# Fitting a helical minibinder to a 2Fe-2S domain

How can a pair of helices satisfy a surface that mixes nonpolar side chains, exposed backbone and acidic groups? Nonpolar atoms favor burial, whereas polar atoms need new partners when they lose their water. This is the problem posed by our target, a 2Fe-2S iron-sulfur cluster binding domain-containing protein from Oxalobacteraceae.

Target sequence: MTKNNVKYQLMLVPGGICCELQPDKTVLENAQEQGISLPSSCRNGTCRACLCQSLHGQYRFTIEWPGLSLEEKQDGWILPCVTVASSDLSLLQPLAKRLHVVSEPG

Starting minibinder, 93 residues: NPPSKKEREEAFELMKEMVDLILKYKRKKIENIIKNEAHKYKSKEDLKRKLRERLERSLLRIRQHYYGAYIKDEEEVKRMIRKKLRKFFKSLN

Predicted complex (target, then binder):
């Protein structure tokens, strides 16, 4: 399989945290691999711990029945743990944090 | 540990900001829905009412999901959201 060279940008507002989105990984996976903490628990789309509002962009879900109502899907609510970007994304996630890489206890 | 009064006040102000951001980003889509889909409803006013009810439910989920431990007074949140929605829908006309 040839390497996919398409990359998108994630913008997390209001905090202004940005990272790259590779389309072969979920939004959560992309963020975690780049040192960004997002709410998560089950990572399979059932617990809704990762629920957030999309503001702009295109995406698809990796499972057939994500834990979202039809209204939530229509209103742009997503579960980053089972969401894959198809364009640049802007997400409302006030709980996002860039993890400090120097030392955990200090 | 339970949140302090200061933390609750900060959470409420952030929630207001998040509601404003959502409405700002959704404005064009909502305007387009009203212009292009009103014929599917009893009236444009009926569509706006249904959109407002849907937005209110979605915005209340912000409190439940992001700030449920910080903001316990659901009625204060509903009043804030309804006020912002009235202003938002007036500005569309």
């Amino acid at each position: 399989m040839t390497k996919n060279n398409v990359k998108y940008q994630l913008m997390l507002v209001p905090g202004g945290i940005c990272c790259e989105l590779q389309p072969d990984k979920t939004v959560l996976e992309n963020a975690q691999e780049q040192g960004i903490s997002l709410p998560s628990s089950c990572r399979n789309g059932t617990c809704r711990a990762c629920l957030c509002q999309s503001l702009h962009g295109q995406y698809r879900f990796t499972i057939e029945w994500p834990g979202l109502s039809l209204e939530e899907k229509q209103d742009g609510w997503i579960l980053p743990c089972v969401t894959v970007a198809s364009s640049d994304l802007s997400l409302l996630q006030p709980l996002a944090k860039r993890l400090h890489v120097v030392s955990e206890p200090g | 540990n339970p949140p302090s009064k200061k933390e609750r006040e900060e959470a409420f102000e952030l929630m207001k900001e998040m509601v404003d951001l959502i409405l700002k980003y959704k404005r064009k889509k909502i305007e387009n829905i009203i212009k292009n889909e009103a014929h599917k409803y009893k009236s444009k006013e009926d569509l706006k009412r249904k959109l407002r009810e849907r937005l209110e439910r979605s915005l209340l989920r912000i409190r439940q999901h992001y700030y449920g431990a910080y903001i316990k007074d659901e009625e204060e949140v509903k009043r804030m959201i309804r006020k912002k929605l009235r202003k938002f829908f007036k500005s569309l006309n």

Every structure and outcome here is computed, and none rests on a binding measurement.

At the outset, the binder's first helix lies against target P14, L55, L92 and P94. Its second helix meets target L51, C52, W77 and the loop around Q93, and pairs arginines with the acidic E71, E72 and D75. Each round makes substitutions in the baseline, the best design so far.

## Round 1: H65Y

Under H65Y, the predicted affinity moves upward. Histidine at this second-helix position touches target L51 and hydrogen-bonds to its backbone. Tyrosine trades that bond for one to target E72 and rests against both L51 and W77, while binder I62 leaves W77. The longer side chain probably spans these nonpolar and acidic groups better. H65Y enters the baseline.

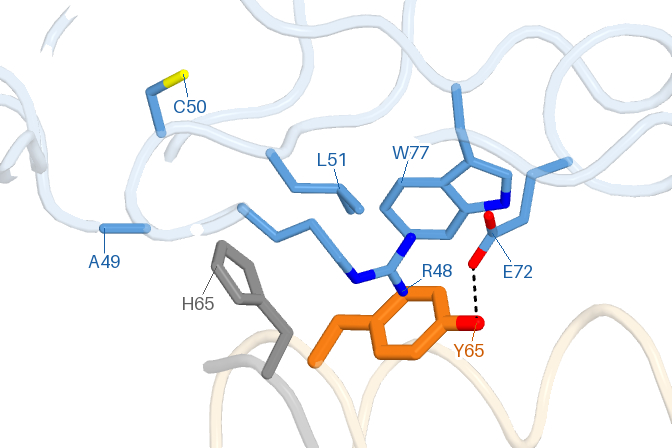
H65Y near target L51, E72 and W77, with the old side chain gray, the new one orange and target residues blue. These views use one predicted model apiece and draw its polar contacts as dashes; some don't hold up in repeat predictions, and the text doesn't count them.

## Round 2: S58V, Y65H and Y66F

Judged against the baseline, this variant's predicted hold is looser. On the second helix, V58 gains contact with target D75 and W77, and H65 shifts to target C52 and P94. However, Y66 occupies a patch formed by target C52, W77, L92, Q93 and P94, hydrogen-bonding to the backbone of Q53 and L92. F66, lacking the hydroxyl, leaves this central patch, which may outweigh the gains. The baseline stands.

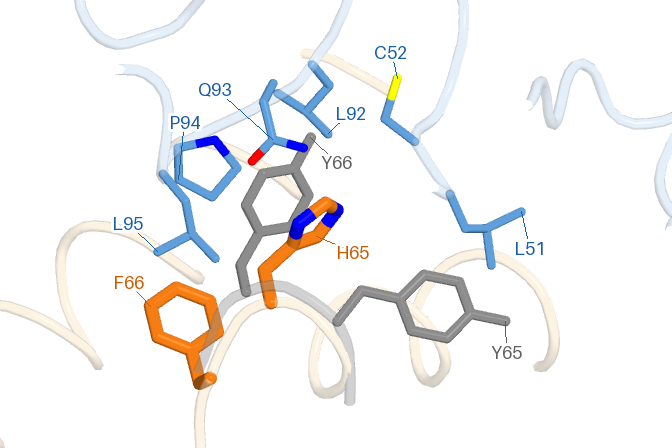
Y65H and Y66F near target L51, C52 and P94, with the old binder laid onto the new pose.

## Round 3: Y65H, Y66F and Y67F

Put simply, these substitutions are predicted to make the binder stick less tightly. H65 preserves the bond to target E72, but F66 makes no backbone bonds and neighboring F67 loses target P94. Any of the three could contribute, and none is kept.

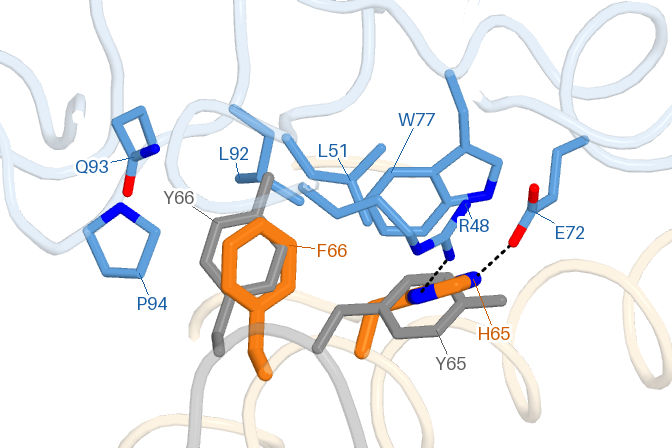
Y66F and Y65H near target E72, W77 and P94.

## Round 4: I22V, K26R and Y66F

Computation places this combination above the baseline. On the first helix, the smaller V22 only grazes target L92, while R26 bonds to the backbone of target S54, L55 and D75, where lysine had no stable partner.

F66 disengages, but now Y65 leaves target L51 and E72 to take over the central patch and its backbone bonds. One tyrosine apparently covers for the other. All three substitutions carry forward, their separate effects unresolved.

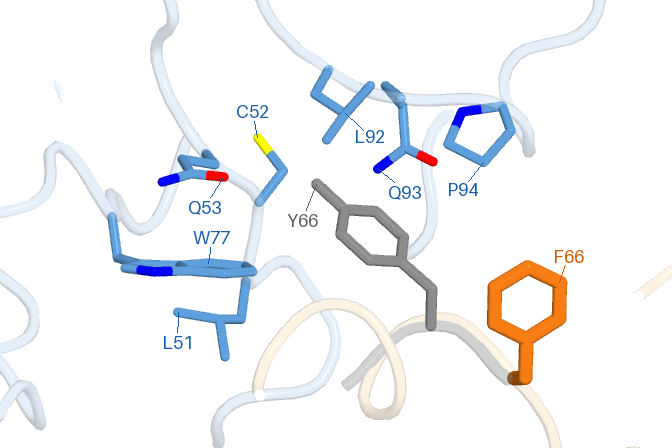
Y66F beside target C52, Q53, W77 and L92.

## Round 5: E17L, R26Y and Y65L

Under these substitutions, the predicted affinity moves sharply downward. On the first helix, L17 scarcely reaches target P14, and Y26 retains bonds to target S54 and D75 but not L55. L65 covers much of the central patch, yet its side chain cannot hydrogen-bond, a likely part of the cost. The baseline is unchanged.

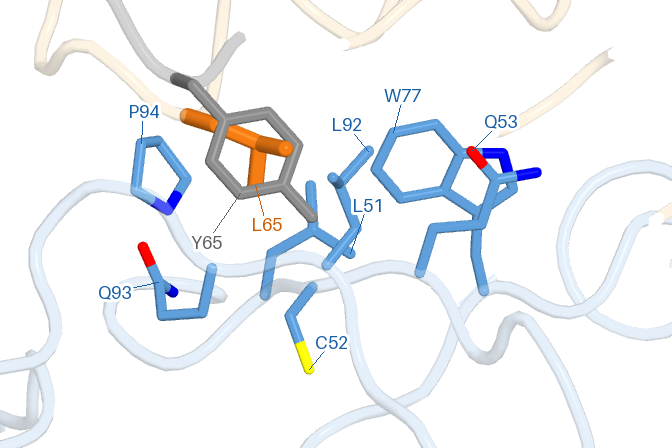
Y65L beside target C52, W77, L92 and P94.

## Round 6: Y65H

Against the baseline, the Y65H variant's modelled hold is much looser, so tyrosine stays. Histidine still touches target C52, W77, Q93 and P94, but loses L92 and the backbone bonds. This isolated substitution suggests that a ring alone is insufficient, and that the reach of tyrosine's hydroxyl matters.

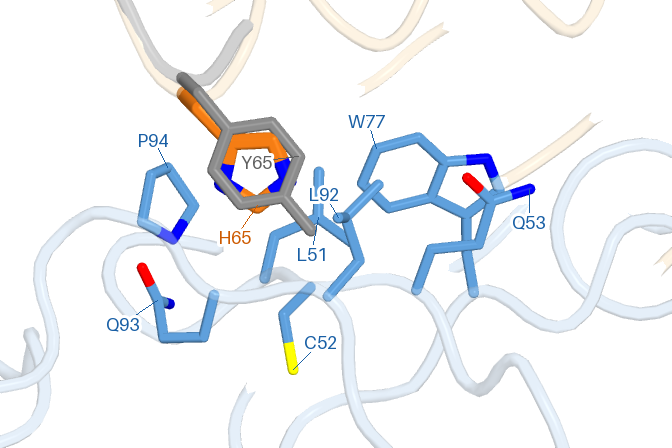
Y65H beside target Q53, W77 and L92.

## Round 7: Y65S

Y65S is predicted to make the binder stick far less tightly, and it is set aside. Serine contacts only target W77. Binder I62 and F66 also settle against that tryptophan without making up the loss. A hydroxyl on so short a side chain presumably cannot reach the backbone partners.

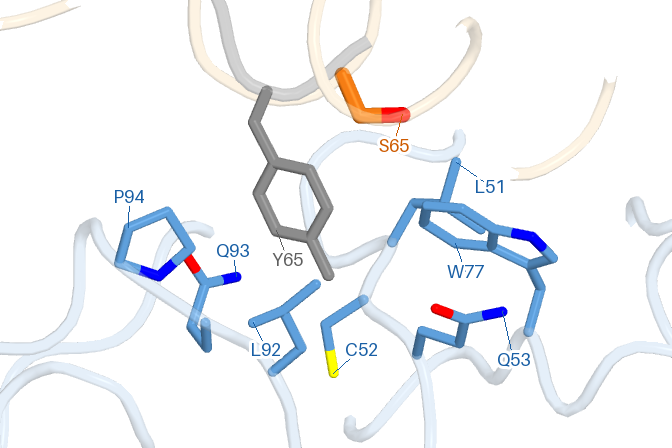
Y65S beside target C52, Q53 and W77.

## Round 8: S58V, F66Y and Y67L

The calculation ranks this trio above the baseline. Y66 reclaims the central patch and its backbone bonds, and Y65 returns to target L51, E72 and W77. V58 exchanges a hydrogen bond to target D75 for packing, position 67 stays out of contact, and R26 now bonds to target Q53 and S54. Filling both tyrosine sites plausibly helps, although that effect is not isolated. All three substitutions are kept.

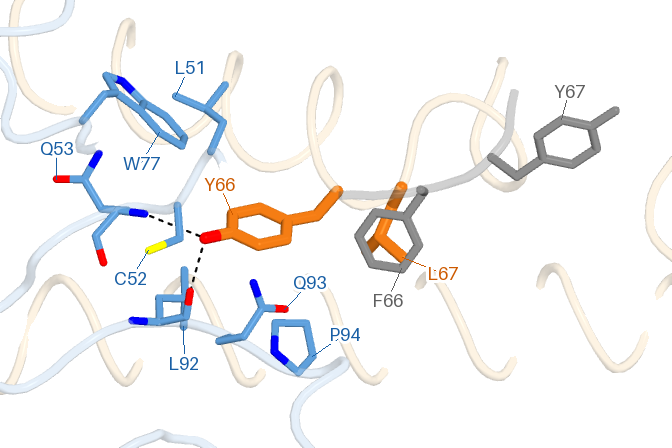
F66Y and Y67L with target Q53, W77, L92 and P94.

## Round 9: R54K, Y65H and Y66F

With these substitutions, the computed affinity falls steeply. On the second helix, K54 touches target D75 but loses arginine's salt bridge to it and the bond to target Q74. F66 withdraws, and H65 bonds to the backbone of target L51 and L92 while covering only part of the central patch. Histidine seems a poor stand-in, and the baseline remains.

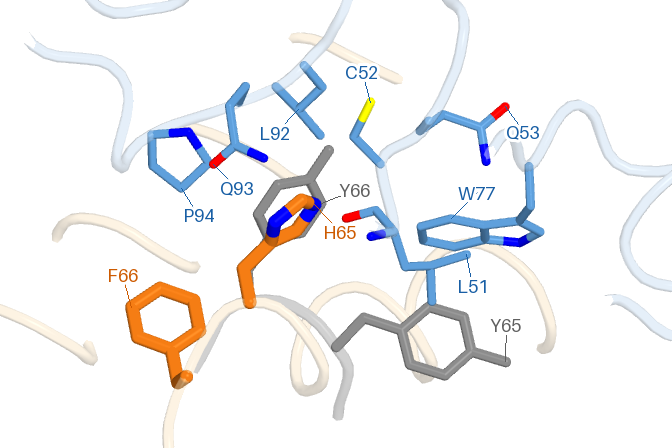
Y65H and Y66F near target L51, C52 and L92, with the old binder laid onto the new pose.

## Round 10: R26I, R54K and Y66R

Compared with the baseline, this variant's expected hold is far looser, and it is dropped. The replaced side chains supply polar links to target Q53, S54, Q74, D75 and L92. The new complex cannot be modelled reliably, so its contacts offer no explanation.

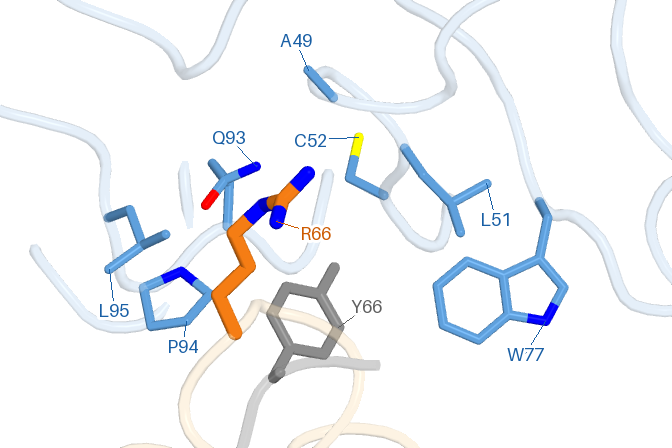
Y66R with target C52, W77 and P94.

## Round 11: M18W, V22F and Y66F

In short, this set is predicted to make the binder stick much less tightly. In the baseline, M18 lies against target L92 and P94, and V22 against target L55. Large rings might crowd these first-helix positions just as position 66 loses its hydroxyl, but the binder's placement is too uncertain to tell. Nothing carries forward.

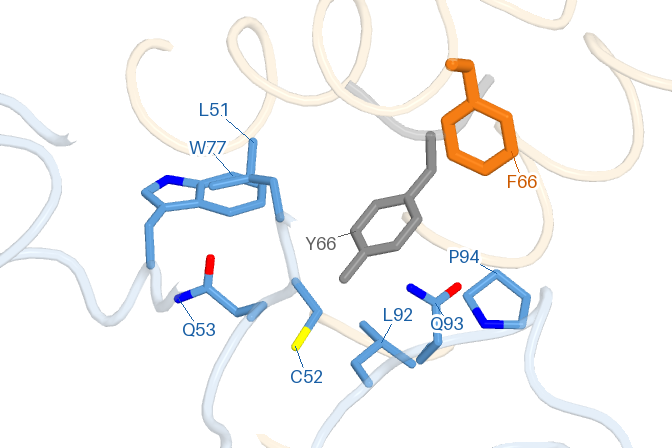
Y66F with target Q53, W77 and L92.

## Round 12: R54L

Computation places R54L about level with the baseline, which keeps arginine. Leucine merely brushes target D75, giving up the salt bridge and the bond to the backbone of target Q74. These links appear to add little, perhaps because water competes for them.

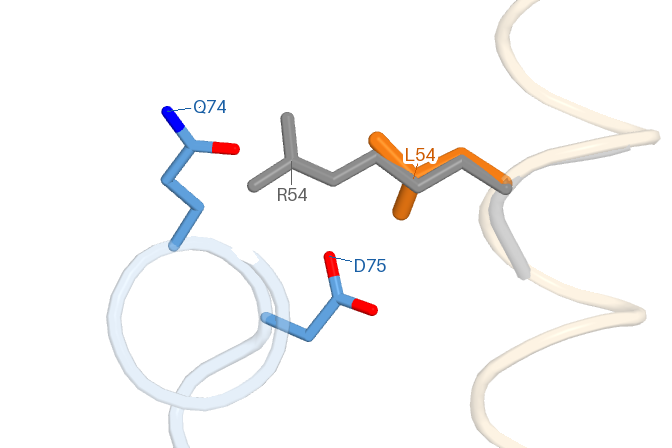
R54L beside target Q74 and D75.

## Round 13: R26K, V58A and Y66F

Under this combination, the predicted affinity moves downward. K26 loses target Q53 and S54, the small A58 hardly reaches target D75, and F66 vacates the central patch. New contacts, including a bond from binder Q64 to target R48, apparently do not compensate. The baseline stands.

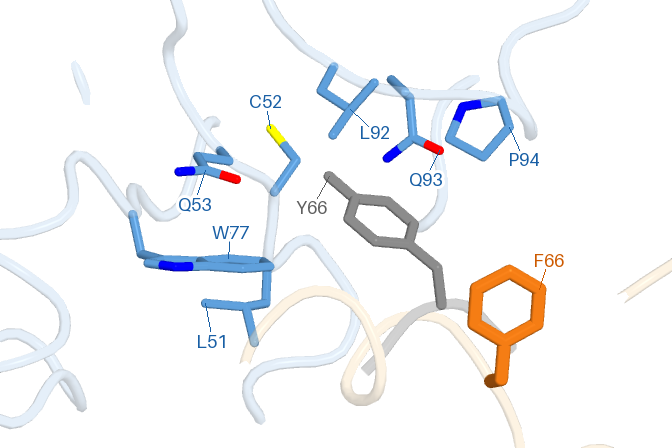
Y66F near target C52, Q53 and L92.

## Round 14: Y25E, R54V and Y66R

Judged against the baseline, this variant's computed hold is much looser. On the first helix, E25 keeps target L55 but loses S90. V54 gives up its predecessor's polar links, and R66 leaves the central patch to graze target L95. Since position 54 tolerates leucine, the new charges are the likelier causes. The variant is discarded.

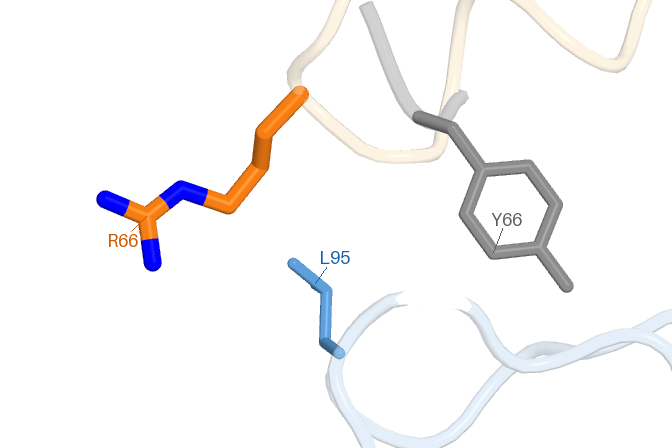
Y66R near target L95, with the old binder laid onto the new pose.

## Round 15: L14F, Y25E and I62R

Put simply, these changes are expected to make the binder stick far less tightly, and none is retained. In the baseline, L14 on the first helix meets target P94, Y25 meets target L55 and S90, and I62 meets target W77 and L92. Charges may suit these largely nonpolar contacts poorly, but no dependable structure emerges to show it.

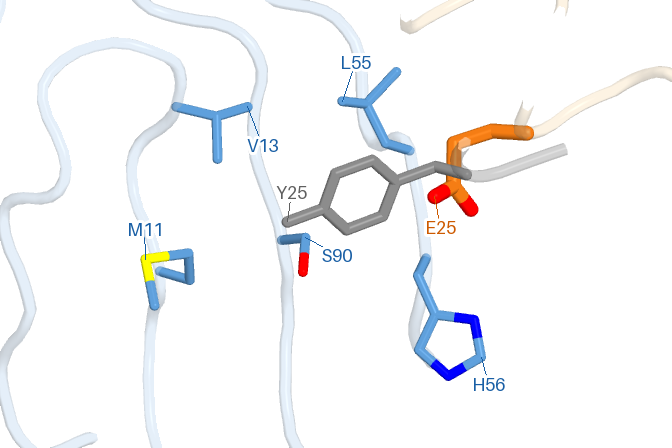
Y25E with target L55, H56 and S90.

## Round 16: R26K

The prediction puts R26K roughly level with the baseline, so arginine stays. Lysine preserves the bonds to target Q53 and the backbone of S54, although binder I62 loses target W77. Either long hydrogen-bond donor seems adequate here, which points to the other substitutions in round 13.

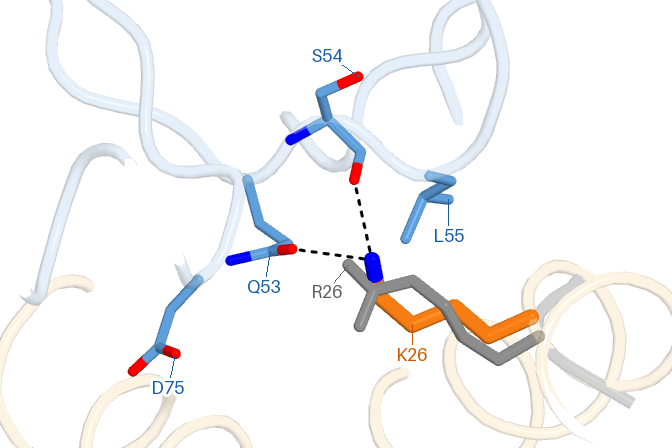
R26K beside target Q53, S54, L55 and D75.

## Round 17: Y25Q, R26M and Y66L

Under these substitutions, the modelled affinity drops sharply. Q25 only skims target L55, and M26 has no lasting partner. L66 touches target W77, L92 and P94 without bonding to the backbone. Losses on both helices probably add together, and the baseline remains.

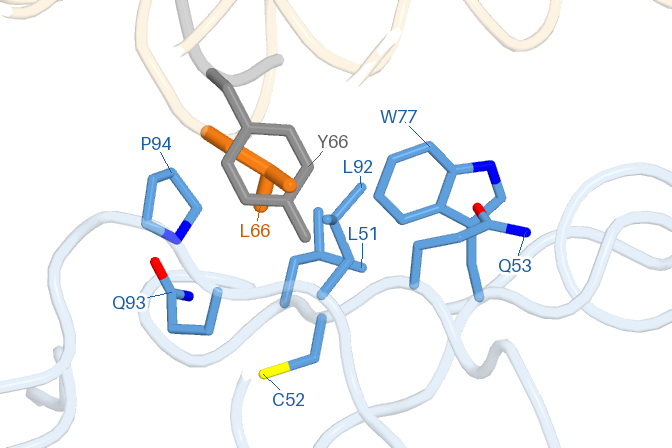
Y66L beside target W77, L92 and P94.

## Round 18: L14E, R54V and Y65T

Relative to the baseline, this variant's predicted hold is looser. E14 loses target P94, V54 scarcely meets target D75, and T65 keeps target W77 but not L51 or E72. Given round 12, positions 14 and 65 are the more probable sources of the loss. None of the changes is kept.

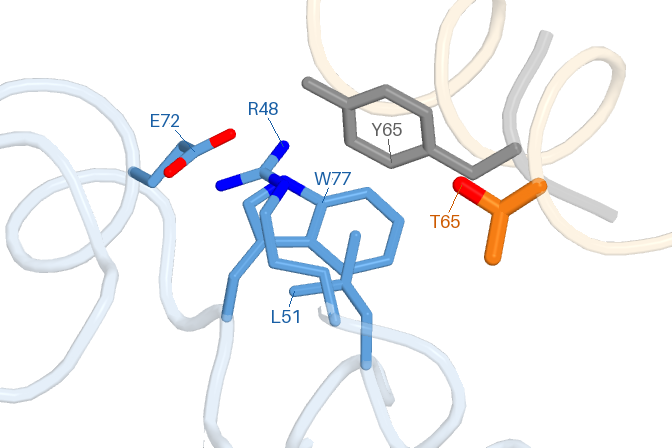
Y65T near target R48, L51, E72 and W77.

## The resulting design

The best design overall comes from round 8. It differs from the start by I22V, K26R, S58V, H65Y and Y67L, and is predicted to bind far better, with a confidently modelled interface.

Final sequence: NPPSKKEREEAFELMKEMVDLVLKYRRKKIENIIKNEAHKYKSKEDLKRKLRERLERVLLRIRQYYLGAYIKDEEEVKRMIRKKLRKFFKSLN

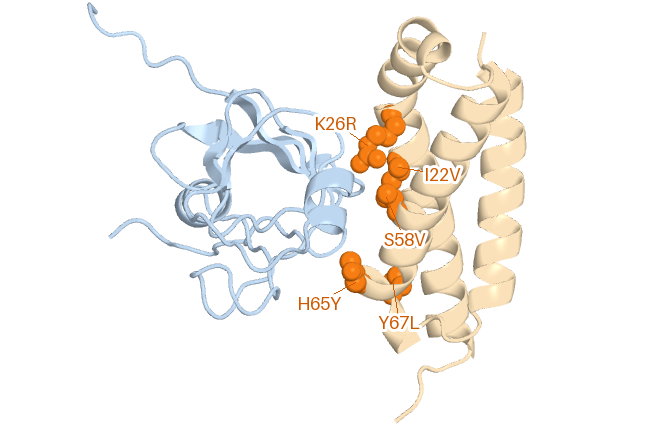
The final complex, with the target pale blue, the binder pale orange and side chains that differ from the start as orange spheres.

## What this target asks of a binder

Above all, the predictions favor a tyrosine that covers target C52, W77 and P94 while bonding to the backbone of Q53 and L92. Binder position 65 or 66 can supply it. The preferred design uses Y66, leaving Y65 to bridge target L51, W77 and E72.

Around this pair, the favored binder has nonpolar side chains at 14, 18, 21, 22, 58 and 62, and tyrosine at 25, although none is tested alone. Position 26 accepts arginine or lysine as a hydrogen-bond donor. Binder R57 and R61 pair with the target's acidic helix, while position 54 does about as well with leucine as with arginine.

Variants that put charges at 14, 25, 62 or 66, or large rings at 18 and 22, fare poorly in the predictions, though always alongside other changes. The clearest thing to avoid is leaving the central patch without a tyrosine, whose ring and hydroxyl together appear to meet both its nonpolar and its polar needs.